Designing a minibinder against an Actinomycetes ATP-binding protein

The target is an ATP-binding protein from Actinomycetes, or possibly one domain of it.

Target sequence: MEVKVGVEGSRELTLNSGQSQEEVEKLVSEALGSGEGHLRIDDEKGTRYIVPSAKITYVEIGASETHRVGFGVG

Starting binder sequence: SAEDAIVAKAIAIFLKILRRVRERGPGYSYTIEIPPDRRRGRAERFRLILRNLLRQARRGRLPLDEEDIEEFEEDIRELEELLQ

Here is the predicted structure of the unmutated complex.
């Protein structure tokens, strides 16, 4: 699922995560809930992104594709 | 600490709202707007995040009905009373 992270003073990060929307939401809440935390998130290629929570301006969590057609058949 | 407890409550509300969004519209994308960390405590920053989510819902940008919105409004008001 696609995740976009707004970073103060930098270009937006765009990555494809193998984690669920719920897992990414928990990562975001943990990063923001600690005073000097970081959002640490991996993409599907194994690249690790580390963003100080103080510099995050938004997180866009992409749609979760449900298994409505063609997935899990077979 | 007292702020840690309030932050934990804010996170619980945050995750509760987003779980409801996933339950009602798993094909939905959404944006968590995060106000700048300009001398705001963590709890106040989270309060603004929650209010931004509820504003998106009231504008029809999240798959939440009026009963959901009122439930979360009450949750957020309880949080805000702790911050007074």
């Amino acid at each position: 699922m696609e995740v976009k992270v707004g970073v103060e003073g930098s270009r937006e990060l765009t990555l494809n995560s193998g984690q669920s929307q719920e897992e990414v939401e928990k990562l975001v809440s943990e990063a923001l809930g600690s005073g000097e935390g970081h959002l640490r998130i991996d993409d599907e290629k194994g690249t690790r992104y580390i963003v100080p929570s103080a510099k995050i301006t938004y997180v866009e969590i992409g749609a979760s594709e449900t298994h409505r057609v063609g997935f899990g058949v077979g | 600490s007292a702020e840690d407890a309030i932050v934990a409550k804010a996170i619980a509300i945050f995750l509760k709202i987003l779980r409801r969004v996933r339950e009602r519209g798993p094909g939905y994308s959404y944006t968590i707007e995060i106000p700048p960390d300009r001398r705001r405590g963590r709890a106040e920053r989270f309060r603004l995040i929650l209010r931004n989510l509820l504003r998106q819902a009231r504008r029809g940008r999240l798959p939440l009905d009026e009963e959901d919105i009122e439930e979360f409004e009450e949750d957020i008001r309880e949080l805000e009373e702790l911050l007074q």

All structures and outcomes here are computed predictions rather than measurements, so real binding may differ.

1. Q: What happens when the starting binder takes valine in place of Leu15 and methionine in place of Ser29? A: Predicted affinity is far lower, and the start remains the running best. Leu15, in the binder's first helix, rests against target Glu25 and Lys26, whereas the shorter valine finds no lasting partner. Methionine, in a binder loop, keeps target Gly62 and trades Ala63 for Glu60. Lost helix packing may matter, but neither swap is tested alone.

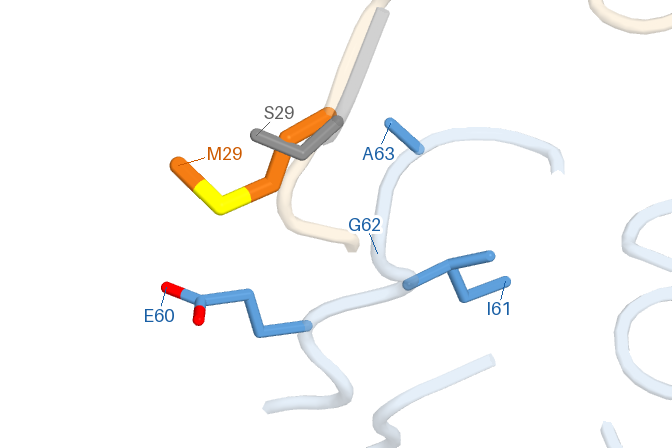
Methionine in place of binder Ser29 near target Glu60 to Ala63, with the old side chain gray, the new one orange and target residues blue. These views use one predicted model apiece and draw its polar contacts as dashes; the text counts only contacts that most of the models share.

2. Q: How does the binder fare with leucine in place of Phe14, phenylalanine in place of Tyr30, serine in place of Asp37 and lysine in place of Phe46? A: It is a much poorer predicted binder, so the swaps are dropped. Without its hydroxyl, binder strand position 30 loses a hydrogen bond to target Glu25, and Leu14 only grazes target Ser29. Lys46 hydrogen-bonds to the backbone of target Leu32 but brings a charge beside that nonpolar residue, which may be costly.

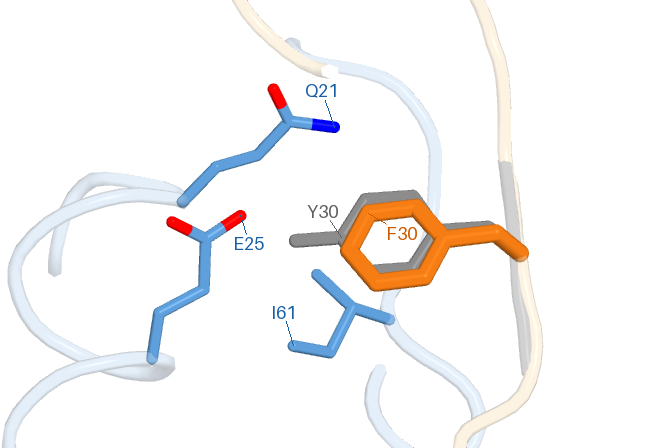
Phenylalanine in place of binder Tyr30, with target Gln21, Glu25 and Ile61.

3. Q: What about proline in place of Ser29 and leucine in place of Phe46? A: The pair is predicted to be advantageous and joins the running best. Proline still lies against target Gly62 and may stiffen the loop entering the binder's strand. Leucine, in the second helix, gives up target Ser29 but keeps a nonpolar contact with target Leu32. Binder Arg22 also gains packing against target Gln21 and Glu25 while losing its salt bridge to Glu22. Either swap could be responsible.

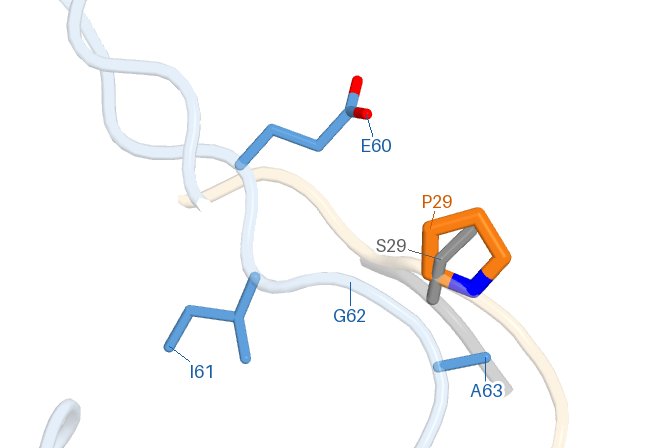
Proline in place of binder Ser29, with target Glu60 to Ala63.

4. Q: What follows from methionine in place of Leu18, asparagine in place of Arg22, glycine in place of Pro26 and glutamate in place of Arg38? A: They are predicted to destabilize the complex greatly and are discarded. Neutral asparagine hydrogen-bonds to target Gln21 and Glu25 but cannot reproduce arginine's salt bridge to Glu25, a plausible cost. Binder loop position 26 loses its backbone bond to target Ser64, while methionine preserves leucine's contact with target Glu25.

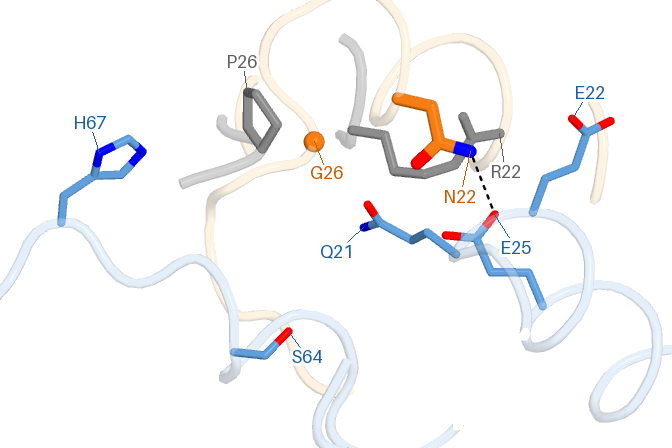
Asparagine in place of binder Arg22 and glycine in place of Pro26, with target Gln21, Glu22, Glu25, Ser64 and His67.

5. Q: And valine in place of Ile11, glutamine in place of Leu15, glutamate in place of Arg22 and serine in place of Thr31? A: Predicted affinity falls far below that of the running best, which stands. Binder Glu22 hydrogen-bonds to target Gln21, but the salt bridge is gone, and the acidic target Glu22 and Glu25 probably repel it. Binder Gln15 adds a hydrogen bond to target Ser29, and position 31 shifts from target Tyr58 to Glu60.

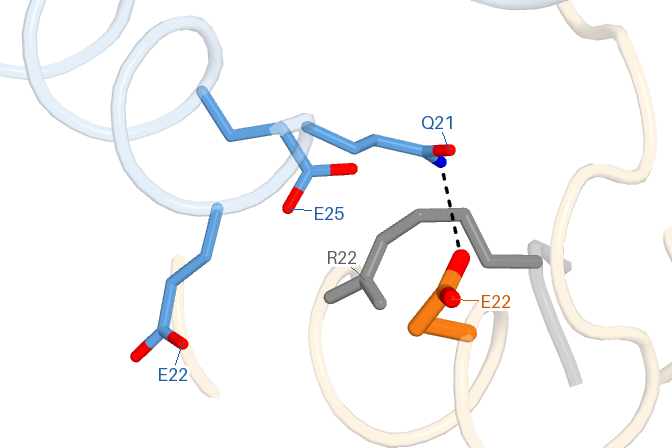
Glutamate in place of binder Arg22, with target Gln21, Glu22 and Glu25.

6. Q: What do lysine in place of Arg22 and tyrosine in place of Arg42 do? A: This step is predicted to be severely damaging and is not kept. The binder can no longer be placed reliably, so its new contacts are unknown. Previously, Arg22 paired with target Glu25, and Arg42, in the second helix, hydrogen-bonded to the backbone of target Gly33. The arginines may anchor the binder at opposite ends of that target helix.

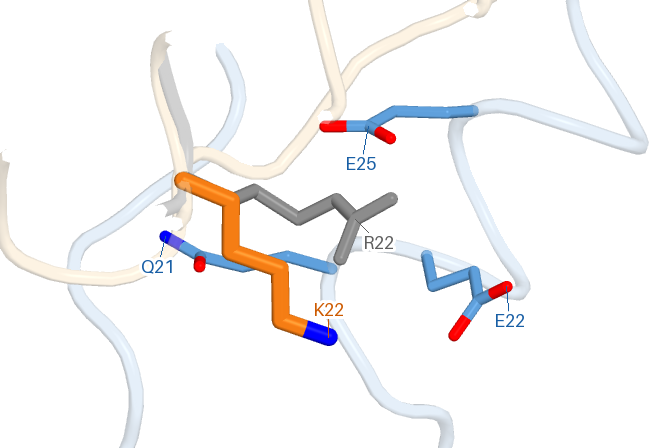
Lysine in place of binder Arg22, overlaid on the earlier design's pose, with target Gln21, Glu22 and Glu25.

7. Q: What comes of tyrosine in place of Ile11, phenylalanine in place of Leu15, glutamate in place of Asp37 and lysine in place of Arg42? A: The result is a far poorer predicted binder and is set aside. Tyrosine adds hydrogen bonds to the backbone of target Ser29 and Gly33, and lysine keeps arginine's bond to Gly33. However, binder Val7 leaves target Gly33, and Pro26 loses its bond to target Ser64. The bulkier rings may shift the first helix, though the contacts give no clear cause.

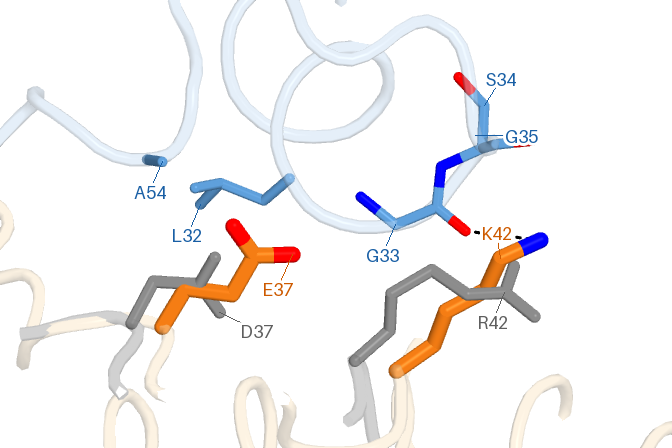
Lysine in place of binder Arg42 and glutamate in place of Asp37, with target Leu32 to Gly35 and Ala54.

8. Q: How does the binder respond to tyrosine in place of both Pro26 and Thr31? A: Its predicted affinity is lower, so neither stays. Proline lay against target His67 and made a backbone bond to Ser64, whereas Tyr26 merely brushes target His67 through Gly70. Tyr31 still meets target Tyr58, but binder Ile34 no longer does. The larger side chains seem to add little useful packing.

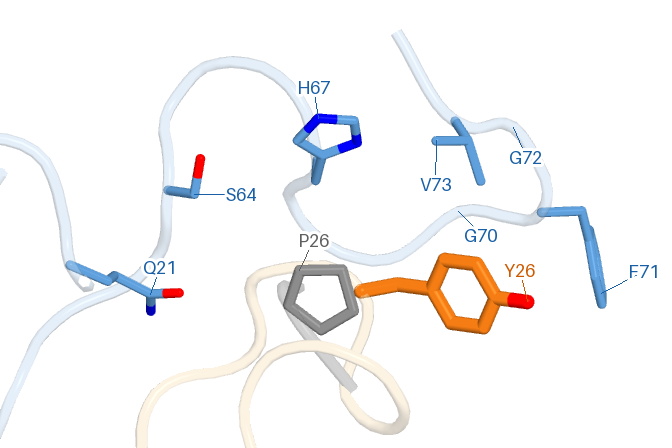
Tyrosine in place of binder Pro26, with target Gln21, Ser64, His67 and Gly70 to Val73.

9. Q: What if the first helix takes valine in place of Ile11, isoleucine in place of Phe14, phenylalanine in place of Leu15 and serine in place of Leu18? A: The set is predicted to be highly damaging and is dropped. Ile14 scarcely reaches target Ser29, where the old ring rested. Ser18 still touches target Glu25, but binder Arg22 stops packing there. Valine, isoleucine and serine are also modest helix formers, so this face may be both less filled out and less stable.

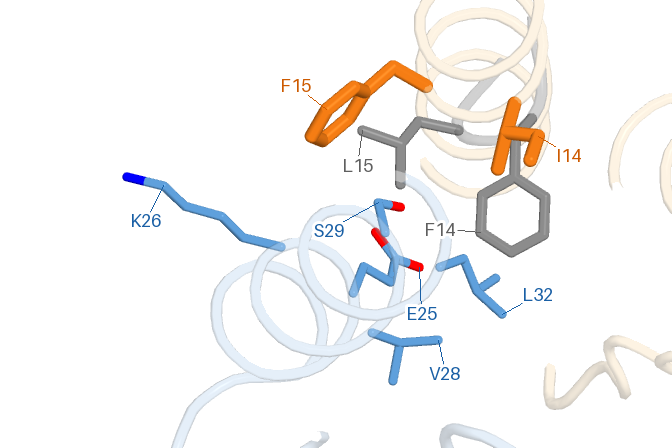
Phenylalanine in place of binder Leu15 and isoleucine in place of Phe14, with target Glu25, Lys26, Val28, Ser29 and Leu32.

10. Q: What is the effect of phenylalanine in place of Leu18, alanine in place of Glu33, glutamate in place of Ile34 and glutamine in place of Arg42? A: Predicted affinity is much lower, and the running best holds. No trustworthy binding arrangement emerges. Binder Ile34, just past the strand, normally nestles among target Leu32, Ile56, Thr57 and Tyr58. A carboxylate probably suits that largely nonpolar patch badly, although the other swaps may contribute.

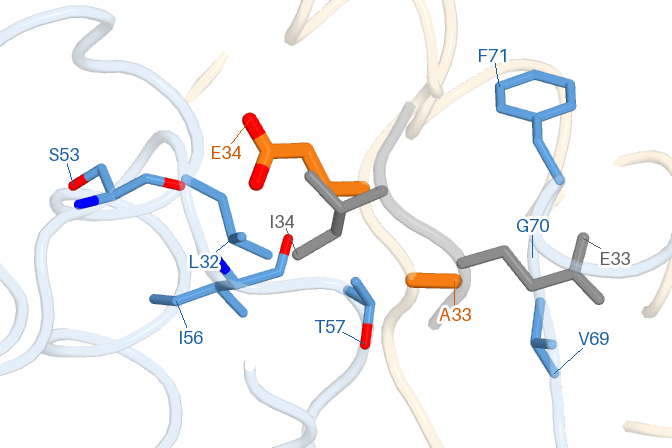
Glutamate in place of binder Ile34 and alanine in place of Glu33, with target residues including Leu32, Ser53, Ile56 and Thr57.

11. Q: What about glutamine in place of both Arg22 and Tyr30, aspartate in place of Glu33 and histidine in place of Ile34? A: These are predicted to destabilize the complex severely, and none is retained. The binder's position is again uncertain. The step removes both side chains that bond to target Glu25 and puts a polar ring where isoleucine met target Leu32 and Ile56, so it may weaken separate anchors at once.

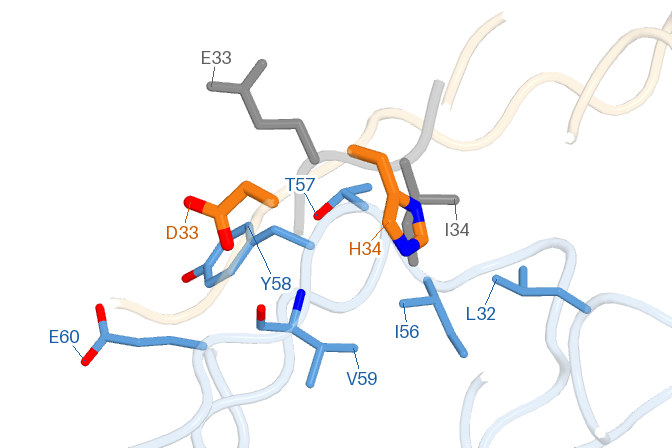
Histidine in place of binder Ile34 and aspartate in place of Glu33, overlaid on the earlier design's pose, with target Leu32 and Ile56 to Glu60.

12. Q: How do valine in place of Thr31 and alanine in place of Ile49 turn out? A: They give a much poorer predicted binder and are left behind. Valine keeps the strand's contact with target Tyr58 and adds Glu60. Alanine, in the second helix, falls short of target Leu32, which isoleucine covered. Losing that hydrophobic contact is a reasonable explanation, though it is not isolated here.

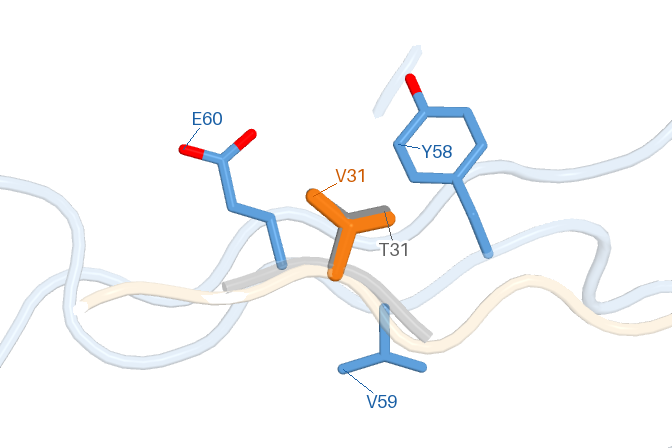
Valine in place of binder Thr31, with target Tyr58, Val59 and Glu60.

13. Q: What results from lysine in place of both Arg19 and Arg42, valine in place of Thr31 and glutamine in place of Arg45? A: Predicted affinity is lower, leaving the running best unchanged. Binder Arg45 hydrogen-bonds to the backbone of target Ser53 and Ile56, and the shorter glutamine makes no stable contact, which may explain the decline. At position 42, the hydrogen bond moves from the backbone of target Gly33 to Ser34. Position 19 has no regular target partner either way.

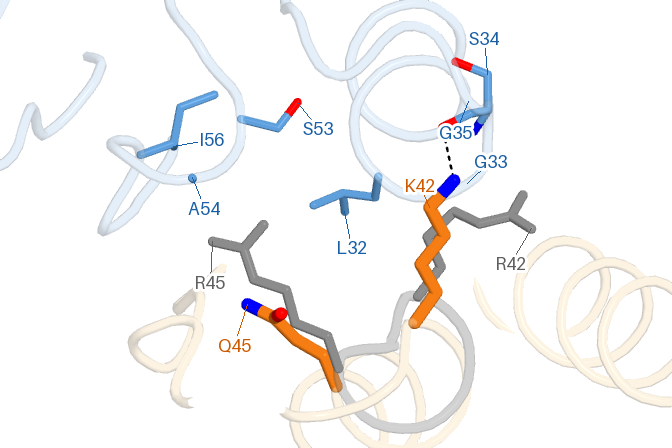
Lysine in place of binder Arg42 and glutamine in place of Arg45, with target Leu32 to Gly35, Ser53, Ala54 and Ile56.

14. Q: And tyrosine in place of Leu18 with glutamine in place of Arg42? A: The pair is predicted to be very damaging and is rejected. With no dependable model of this complex, the cause is uncertain. Tyrosine may crowd the spot where leucine met target Glu25, and glutamine lacks the length and charge that arginine brought to the backbone of target Gly33.

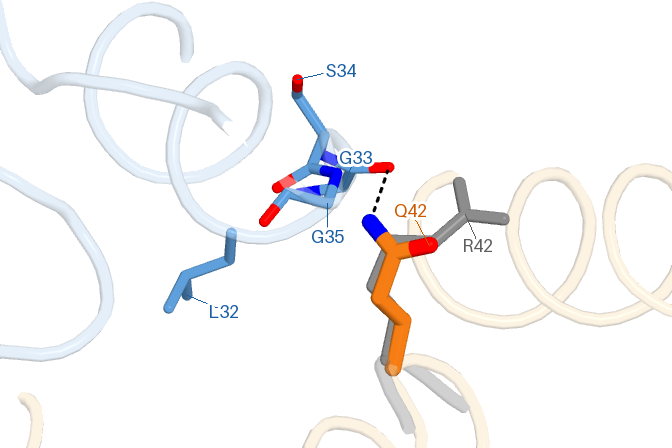
Glutamine in place of binder Arg42, with target Leu32 to Gly35.

15. Q: What happens with tyrosine in place of Gly27 and leucine in place of Ile34? A: Predicted affinity drops sharply, so both are discarded. Leucine keeps all of isoleucine's partners, including the backbone bond to target Thr57. Tyrosine finds no lasting contact, the neighbouring Pro26 loses its bond to target Ser64, and binder Leu15 and Arg22 stop packing against target Glu25. The loop may need glycine's flexibility, but a subtler cost of leucine cannot be excluded.

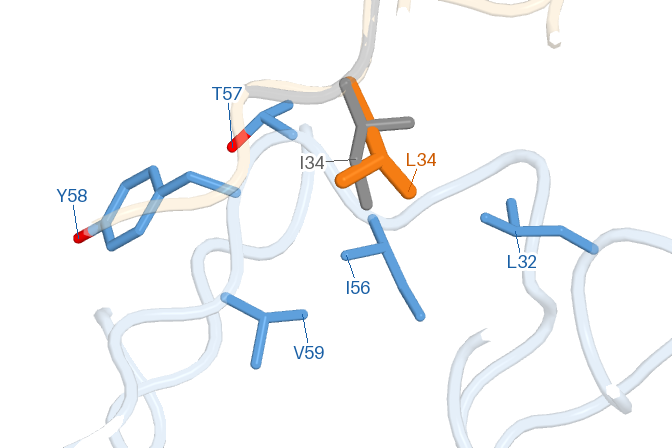
Leucine in place of binder Ile34, with target Leu32 and Ile56 to Val59.

16. Q: What do glutamine in place of Leu15 and lysine in place of Arg38 bring? A: They are predicted to be tolerated, with about the same result as the running best, which stays. Glutamine keeps target Ser29 but leaves Glu25, while lysine, in a binder loop, forms a salt bridge with target Glu8, which arginine only skimmed. Gains and losses may cancel. This suggests that Gln15 alone does not account for step 5.

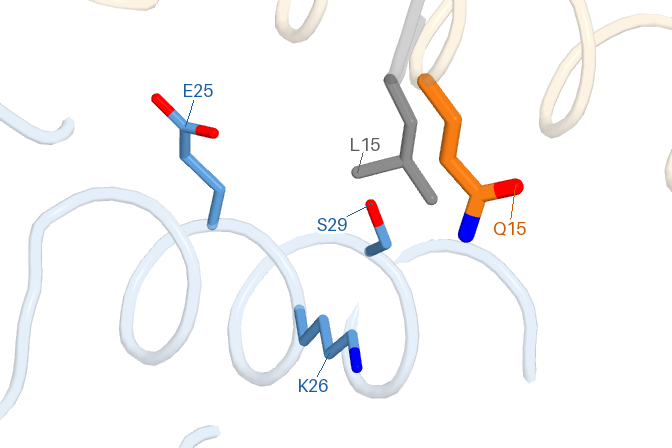
Glutamine in place of binder Leu15, with target Glu25, Lys26 and Ser29.

17. Q: How does the binder fare with glycine in place of Pro26, proline in place of Glu33, alanine in place of Asp37 and isoleucine in place of Leu54? A: It is a better predicted binder and becomes the running best. The backbone bond to target Ser64 passes from binder position 26 to Gly27, Tyr28 regains a backbone bond to target Gln21, and Ile11 settles against target Gly33. Pro33 still only grazes target Thr57 and Tyr58, Ala37 keeps target Ala54, and Ile54 has no consistent target contact. A better-seated loop may help, but Gly26 also appears in the damaging step 4, so it cannot take the credit alone.

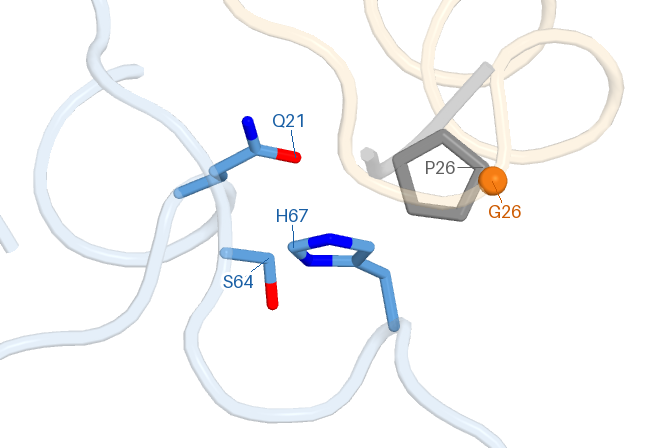
Glycine in place of binder Pro26, with target Gln21, Ser64 and His67.

The best design overall combines the swaps of steps 3 and 17: SAEDAIVAKAIAIFLKILRRVRERGGGYPYTIPIPPARRRGRAERLRLILRNLIRQARRGRLPLDEEDIEEFEEDIRELEELLQ

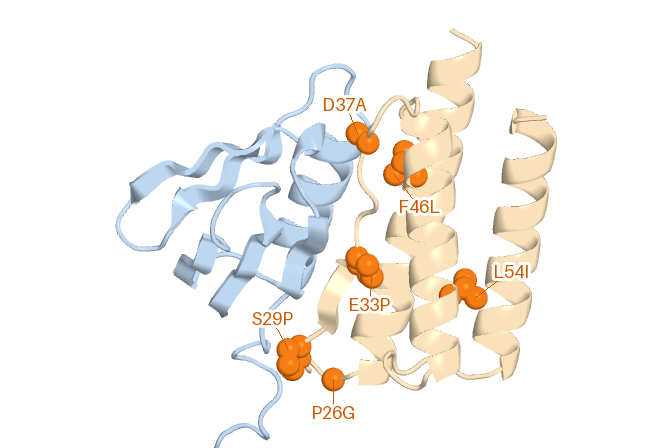
The whole final complex, with the target pale blue, the binder pale orange and side chains that differ from the start as orange spheres.

The predictions favor a binder that pairs with the target's strand while covering the adjacent helix. Binder Tyr30, Ile32 and Ile34 make backbone bonds to target Ile61, Val59 and Thr57. Nonpolar side chains at binder positions 34, 46 and 49 surround target Leu32, and Ile11, Phe14, Leu15 and Leu18 line the target helix, with some latitude at position 15. Target Glu25 is best met by the positive charge of Arg22 and the hydroxyl of Tyr30, while the long Arg42 and Arg45 side chains donate hydrogen bonds to the target backbone. In the binder's loop, the favored combination is glycine at 26 and 27 with proline at 29.

Because the swaps always come in groups, advice on single positions remains an inference. The predictions disfavor designs that replace those three arginines, put charge beside target Leu32, shrink Phe14 or Ile49, exchange Leu18, or introduce bulky rings at binder positions 26 and 27.